Substitutions in a nanobody designed against a DUF5339 protein

The starting design was a 122-residue nanobody modelled against a largely helical site on a DUF5339 domain-containing protein from Gammaproteobacteria.

Target sequence: MKPLLLSLLLLPAVAFANPTKMADDYCDTFKDISIKAYDTKEPAEKIAKDAVASLNAKKFDFAKLEATEAQFTEGTIEVVNSLRDAKAEIGSRAEFQEGLTQIVAACKIQLTSALEEQKK

Starting nanobody: QVQLVESGGGSVQPGESLRLSCQASGRSVSELPMAWYRQAPGKQRELVARIYFFGITKYGDSAWGRFTISRDNTRNTVYLQMTSLNVEDTAVYYCNGNLLPFGISSESYYYWGRGTQVTVSS

This is the structural model for those sequences.
């Protein structure tokens, strides 16, 4: 009997990706990025760096999105800059918050569903 | 699953206009990054226009102020209004959607329509 039997049986089960958790982590990170872009003057590169650090702390697996950390970083910088350029067109802070809530909810529903389809 | 069906293509003369539609079904595409791409014979597929969350838009070089992307969330539809068409605009136009709001390109999380033909000839 191997002394690591317990860890082998648990590690495969623990390593299994949870589509709902992955979608929540990704979409909540998008929410935080958007709030920082709208509410602060933080450099887009710092916002992206902090977002990557947060996802890495949650052990988010970019490979499940067939993406890299570098692609996420570049995309985040583009999102921050684009959102700031369009800030006046978005409207009041309340309109921003209302729209962001709907966007994040749609992100979670659709990404969860897509991740579940990948497992079939 | 999301299914995308393009319509509104056809044959027109230079200088004319067309409006392409992309009807989505299976799930809402509101707030998703949506785009129009095109591919002419012998050329690589290229971005024409993209619409992001909050209605943020970006245009490819080929659009050069002549094309407008928009969406109607109540009809689950994305549009491409094309004006001042010329023969270089002849291509198959594809609707595209992306589940990743950060603009990350990933084949598994992109979904494509079958395309609609636009032909501009005198």
């Amino acid at each position: 009997m191997k002394p690591l039997l317990l860890s082998l049986l648990l590690l495969p089960a623990v390593a299994f990706a949870n589509p709902t958790k992955m979608a929540d982590d990704y979409c909540d990170t998008f929410k935080d990025i958007s709030i920082k872009a709208y509410d602060t003057k933080e450099p887009a590169e710092k916002i992206a760096k902090d977002a990557v650090a947060s996802l890495n702390a949650k052990k988010f697996d970019f490979a499940k999105l067939e993406a890299t950390e570098a692609q996420f970083t570049e995309g985040t910088i583009e999102v921050v800059n684009s959102l700031r350029d369009a800030k006046a067109e978005i409207g009041s802070r309340a309109e921003f918050q209302e729209g962001l809530t709907q966007i994040v909810a749609a992100c979670k529903i659709q990404l969860t569903s897509a991740l579940e389809e990948q497992k079939k | 699953q999301v299914q995308l069906v393009e319509s509104g293509g056809g044959s027109v003369q230079p200088g004319e206009s067309l409006r392409l539609s992309c009807q989505a079904s299976g799930r809402s595409v509101s707030e998703l990054p949506m785009a129009w791409y095109r591919q002419a014979p012998g050329k690589q597929r290229e971005l024409v226009a993209r619409i992001y969350f909050f209605g943020i838009t970006k245009y490819g070089d080929s659009a050069w102020g002549r094309f407008t992307i928009s969406r109607d969330n109540t009809r689950n539809t994305v549009y491409l209004q094309m004006t001042s068409l010329n023969v270089e605009d002849t291509a198959v136009y594809y609707c595209n959607g992306n589940l990743l709001p950060f603009g990350i390109s990933s084949e598994s999380y992109y979904y494509w329509g079958r395309g609609t033909q636009v032909t501009v000839s005198s």

With both chains numbered sequentially, CDR1 lay near target Q110 and E117, and CDR2 covered the region around target S82, F96 and I103. CDR3 ran across target Y26, F30 and F72 and on to L65 and A114. All structures and outcomes here were computed, and none was measured in a laboratory. Each mutant was built on the baseline, the best design at that point, and compared with it.

When the nanobody was given L32Y, predicted binding went down. This CDR1 leucine had packed against target Q110, which the tyrosine only grazed, and binder K58 lost its hydrogen bond to target S82. The larger ring may have fitted this spot less well.

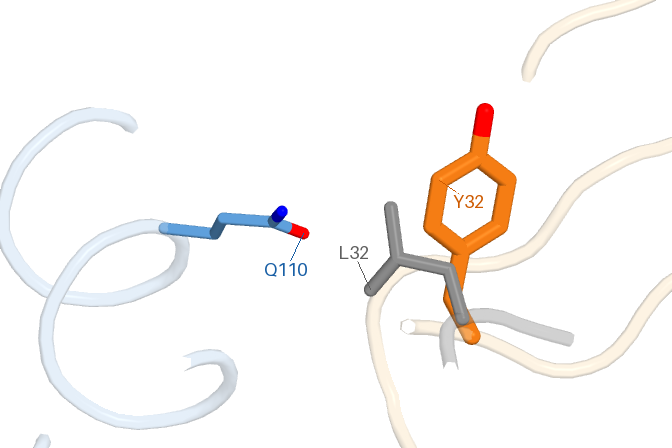
L32Y beside target Q110, with the old side chain gray, the new one orange and target residues blue. Throughout, dashed lines are the polar contacts of just the one model drawn; the text counts only contacts that most of the models share.

P101L probably left the nanobody binding more tightly, and it became the baseline. The CDR3 leucine kept the proline's packing against target F30 and C107, though not Y26, while the backbone of binder L100 gained a hydrogen bond to Y26. Removing proline's constraint may have let the loop settle more favorably.

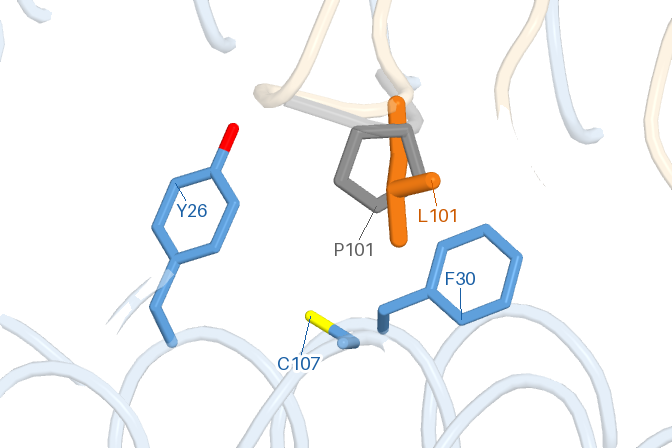
P101L with target Y26, F30 and C107.

Once I56T+F102A+S106E was introduced, the nanobody was predicted to bind more loosely. In CDR3, F102 had filled a hydrophobic pocket lined by target Y26, F30, I33, F72, G75, T76 and V79, where alanine reached only G75. Binder T56 hydrogen-bonded to the backbone of target S82 but gave up L83 and A86, and binder E106 lost serine's hydrogen bonds to target L65 and E66. The emptied pocket was a plausible cause, but not an isolated one.

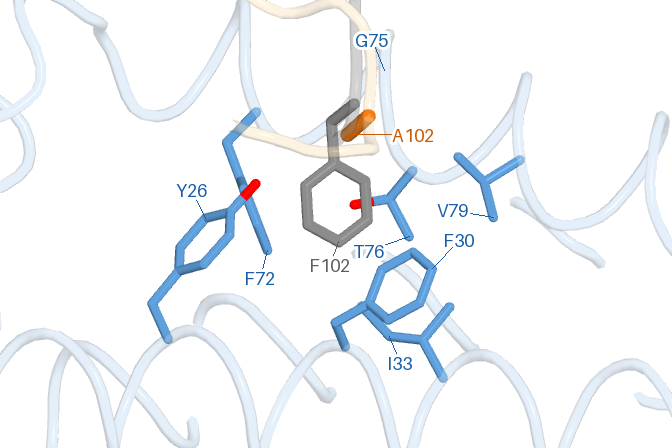
F102A amid target Y26, F30, I33, F72 and V79.

With L101W+S108Y in CDR3, computed binding fell. The tryptophan packed against target Y26 and F30 but left C107, and binder L100 lost its backbone bond to Y26. The tyrosine traded serine's hydrogen bonds to target E66 and Q118 for packing against E117 and Q118. Either bulky ring could have disturbed the loop.

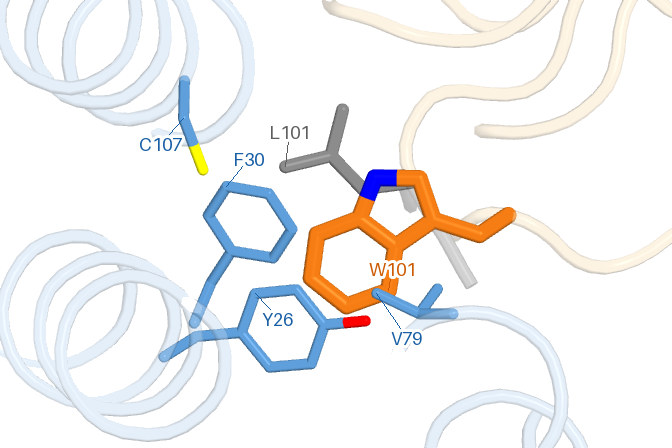
L101W with target Y26, F30, V79 and C107.

F54G+F102L+E107D likely left the nanobody binding less tightly. F54 in CDR2 had covered a hydrophobic patch of target L83, I90, F96, G99, L100 and I103, whereas glycine scarcely reached I90. Binder L102 occupied part of the phenylalanine's pocket, and D107 preserved the backbone bond to target E66. Uncovering the patch seemed the likeliest cost.

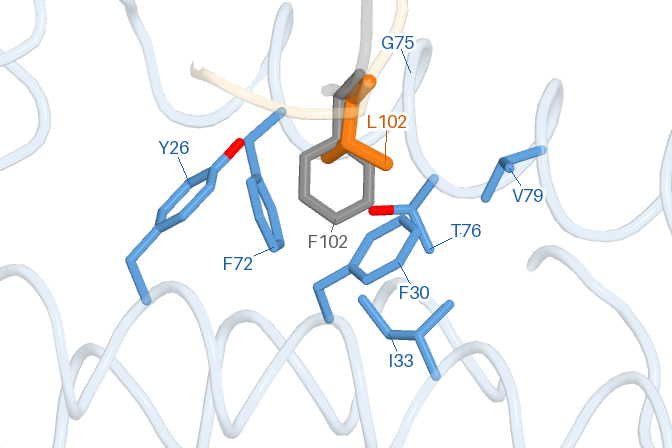
F102L amid target Y26, F30, I33, F72 and V79.

After F53D+L99I+L100F was introduced, the nanobody was expected to bind far more loosely. F53 in CDR2 had rested on target F30, V79 and I103. In CDR3, L99 had only skimmed the target, while L100 had packed against target L65 and bonded to Y26 through its backbone. The mutant could not be placed reliably, so its contacts were unknown, although a charge would be expected to suit the nonpolar site of F53 poorly.

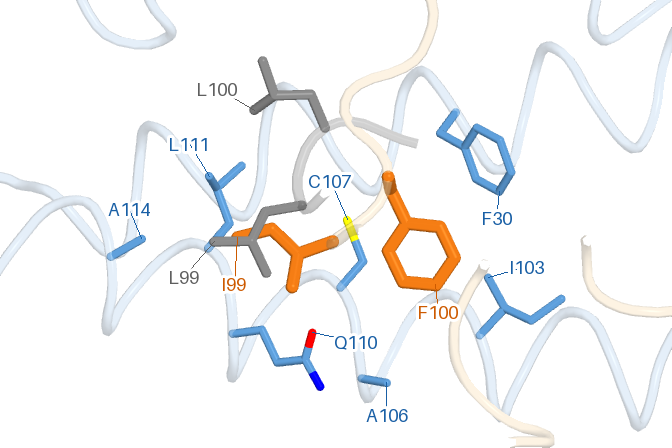
L100F and L99I near target C107, Q110, L111 and A114.

When F53W+Y109E was made, predicted binding dropped sharply. The tryptophan kept the same partners as F53. Y109 in CDR3 had packed against target L65, L111, A114, L115 and Q118 and hydrogen-bonded to the K64 backbone, but glutamate lost all of this and lay close to target E66. Lost packing and repulsion between like charges probably dominated.

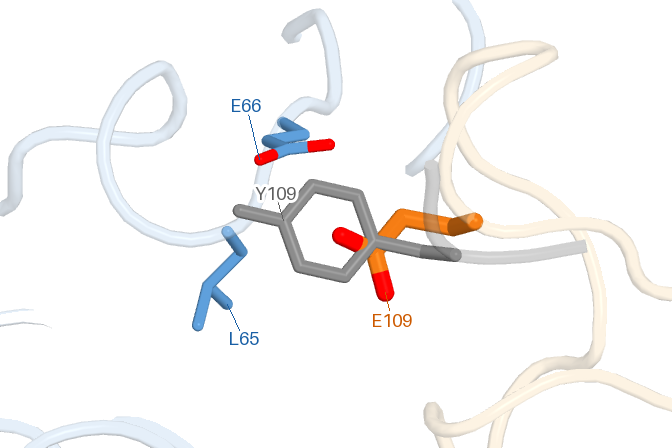
Y109E near target L65 and E66, with the old binder laid onto the new pose.

R27D+Y52N+I56M probably weakened the nanobody's hold. In CDR1, aspartate gave up the arginine's salt bridge to target E117. In CDR2, asparagine lost the tyrosine's hydrogen bond to target E78, and methionine exchanged packing on target L83 for D85. A new salt bridge from binder R50 to target E78 apparently did not compensate.

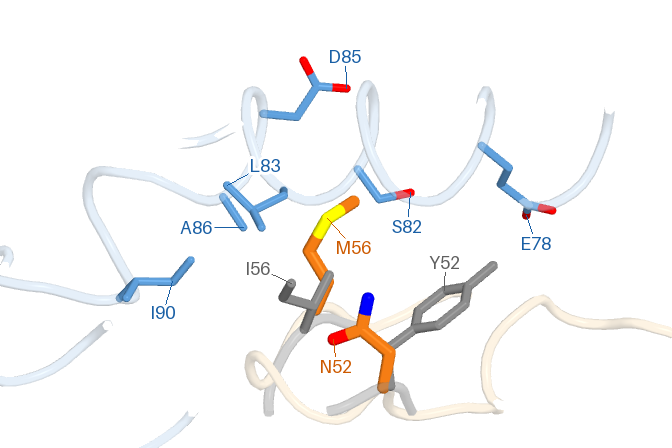
I56M and Y52N near target E78, S82, L83, D85 and A86.

Once G103L+Y109F was in place in CDR3, the nanobody was predicted to bind more tightly, and this mutant became the baseline. The glycine had made no lasting contact, whereas leucine packed against target Y26, A67 and Q71. Phenylalanine retained the tyrosine's packing without its hydrogen bond to target K64. The added nonpolar surface at binder position 103 offered a plausible explanation, though it was not tested alone.

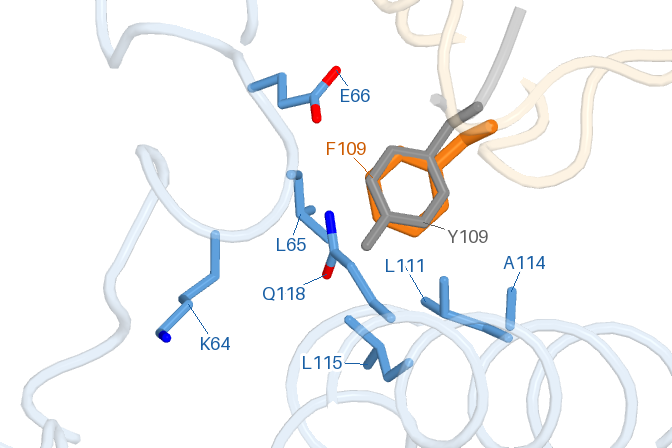
Y109F with target K64, L65, L111, A114, L115 and Q118.

With Y52I+F102L+S108I, computed binding rose, and the mutant was carried forward as the baseline. Binder L102 packed against target Y26, F30, I33, F72 and V79 and added a backbone hydrogen bond to Y26. Binder I108 replaced a hydrogen bond to target E66 with packing on L65, E66 and Q118, while position 52 remained peripheral. Credit could not be divided, but the result suggested that F102L had not been the main liability when combined with F54G.

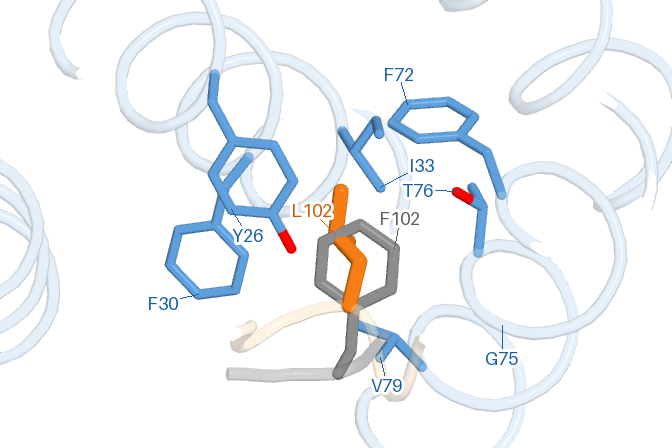
F102L amid target Y26, F30, I33, F72 and V79.

F109Y likely left the nanobody binding about as tightly, and the baseline retained phenylalanine. Tyrosine gave up packing on target L111 and L115 but hydrogen-bonded to Q118 and the A114 backbone. The exchange appeared roughly even, which also pointed to G103L as the likelier source of the earlier gain.

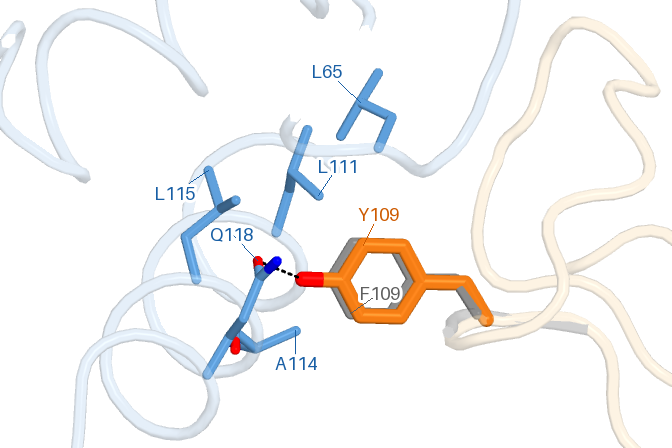
F109Y with target L65, L111, A114, L115 and Q118.

Once R27G was introduced, the nanobody bound more loosely in the prediction. The arginine had formed a salt bridge with target E117, hydrogen-bonded to S113 and the Q110 backbone, and packed along that helix. Glycine kept none of these contacts, suggesting that the long, positive side chain was useful here.

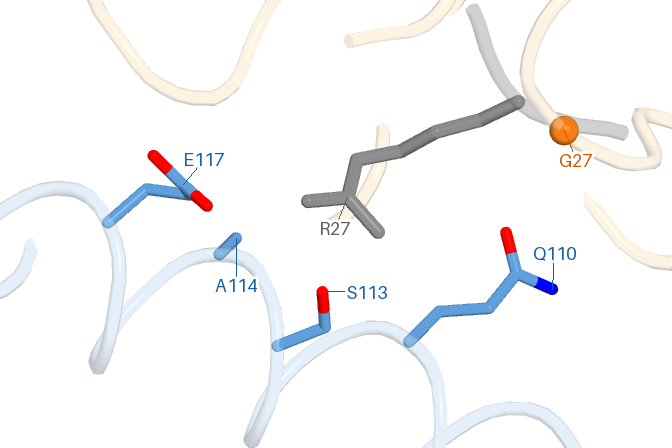
R27G with target Q110, S113, A114 and E117.

When I56F+L102I was made, predicted binding declined. Binder F56 kept isoleucine's partners and added target I90, but neighboring F53 and F54 both lost contact with target L83, perhaps through crowding. Binder I102 remained in its pocket, gaining target G75 while losing I33 and V79.

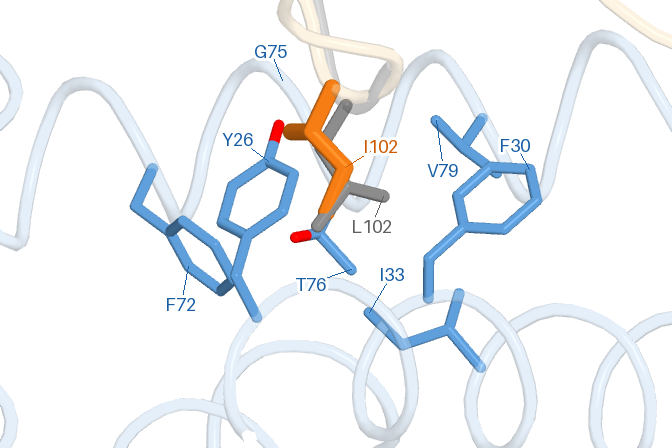
L102I amid target Y26, F30, I33, F72, G75 and V79.

L101I+L102I probably left binding about as tight as before, and the baseline kept both leucines. Binder I101 held on to target F30 but lost C107 and its backbone bond to Y26, while I102 again shifted toward target G75. The contacts did not explain why these losses mattered so little. The tolerance of I102 here made I56F the stronger suspect in the preceding mutant.

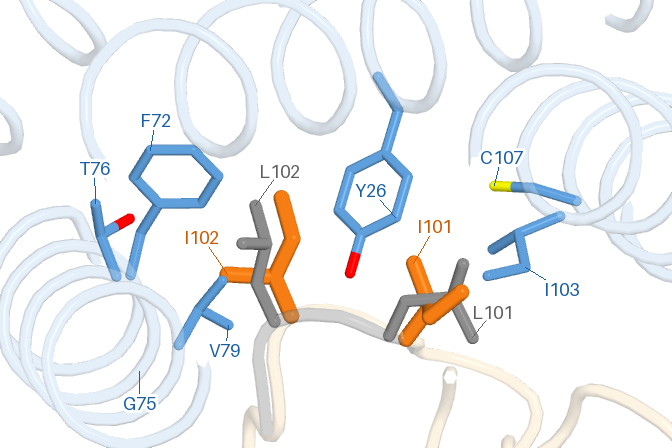
L102I and L101I near target Y26, F72, G75, V79 and C107.

After F54E+S105N+I108M was introduced, the nanobody was predicted to bind far more loosely. Glutamate abandoned the hydrophobic patch beneath F54 and only brushed target I90. Binder N105, like the serine, had little contact with target Q71, and M108 lost packing on target L65. As with F54G, stripping the ring from this patch was the most plausible cause.

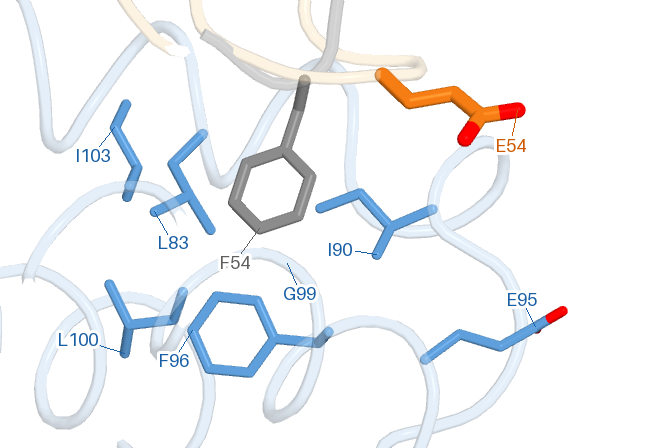
F54E with target L83, I90, F96, G99, L100 and I103.

The best design overall carried Y52I+P101L+F102L+G103L+S108I+Y109F. It was predicted to bind far better than the starting nanobody, with a confidently modelled interface.

Final nanobody: QVQLVESGGGSVQPGESLRLSCQASGRSVSELPMAWYRQAPGKQRELVARIIFFGITKYGDSAWGRFTISRDNTRNTVYLQMTSLNVEDTAVYYCNGNLLLLLISSEIFYYWGRGTQVTVSS

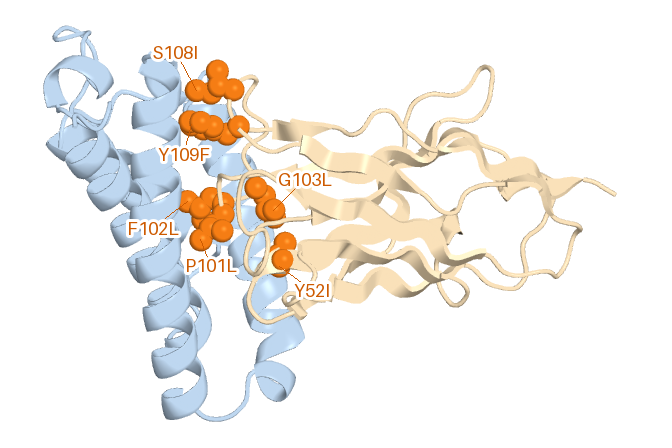
The final complex, with the target pale blue, the binder pale orange and side chains that differ from the start as orange spheres.

Taken together, the predictions favored broad hydrophobic coverage of the target's helices, although many preferences were inferred from combined substitutions. In CDR2, they favored F53 against target F30, V79 and I103, F54 on the patch around target F96, and isoleucine at 56. In CDR3, they favored leucines at 100 to 103, with isoleucine tolerated at 101 and 102 and backbone hydrogen bonds reaching target Y26. Near target L65, they favored isoleucine at binder position 108 and either phenylalanine or tyrosine at 109. At the edge of the interface, they favored binder R27 paired with target E117.

The predictions argued against acidic residues at binder positions 27, 53, 54 and 109, and against very small ones at 27, 54 and 102. Added bulk was not a general remedy, since mutants with aromatic rings introduced at binder positions 32, 56, 100, 101 or 108 were all predicted to bind less well.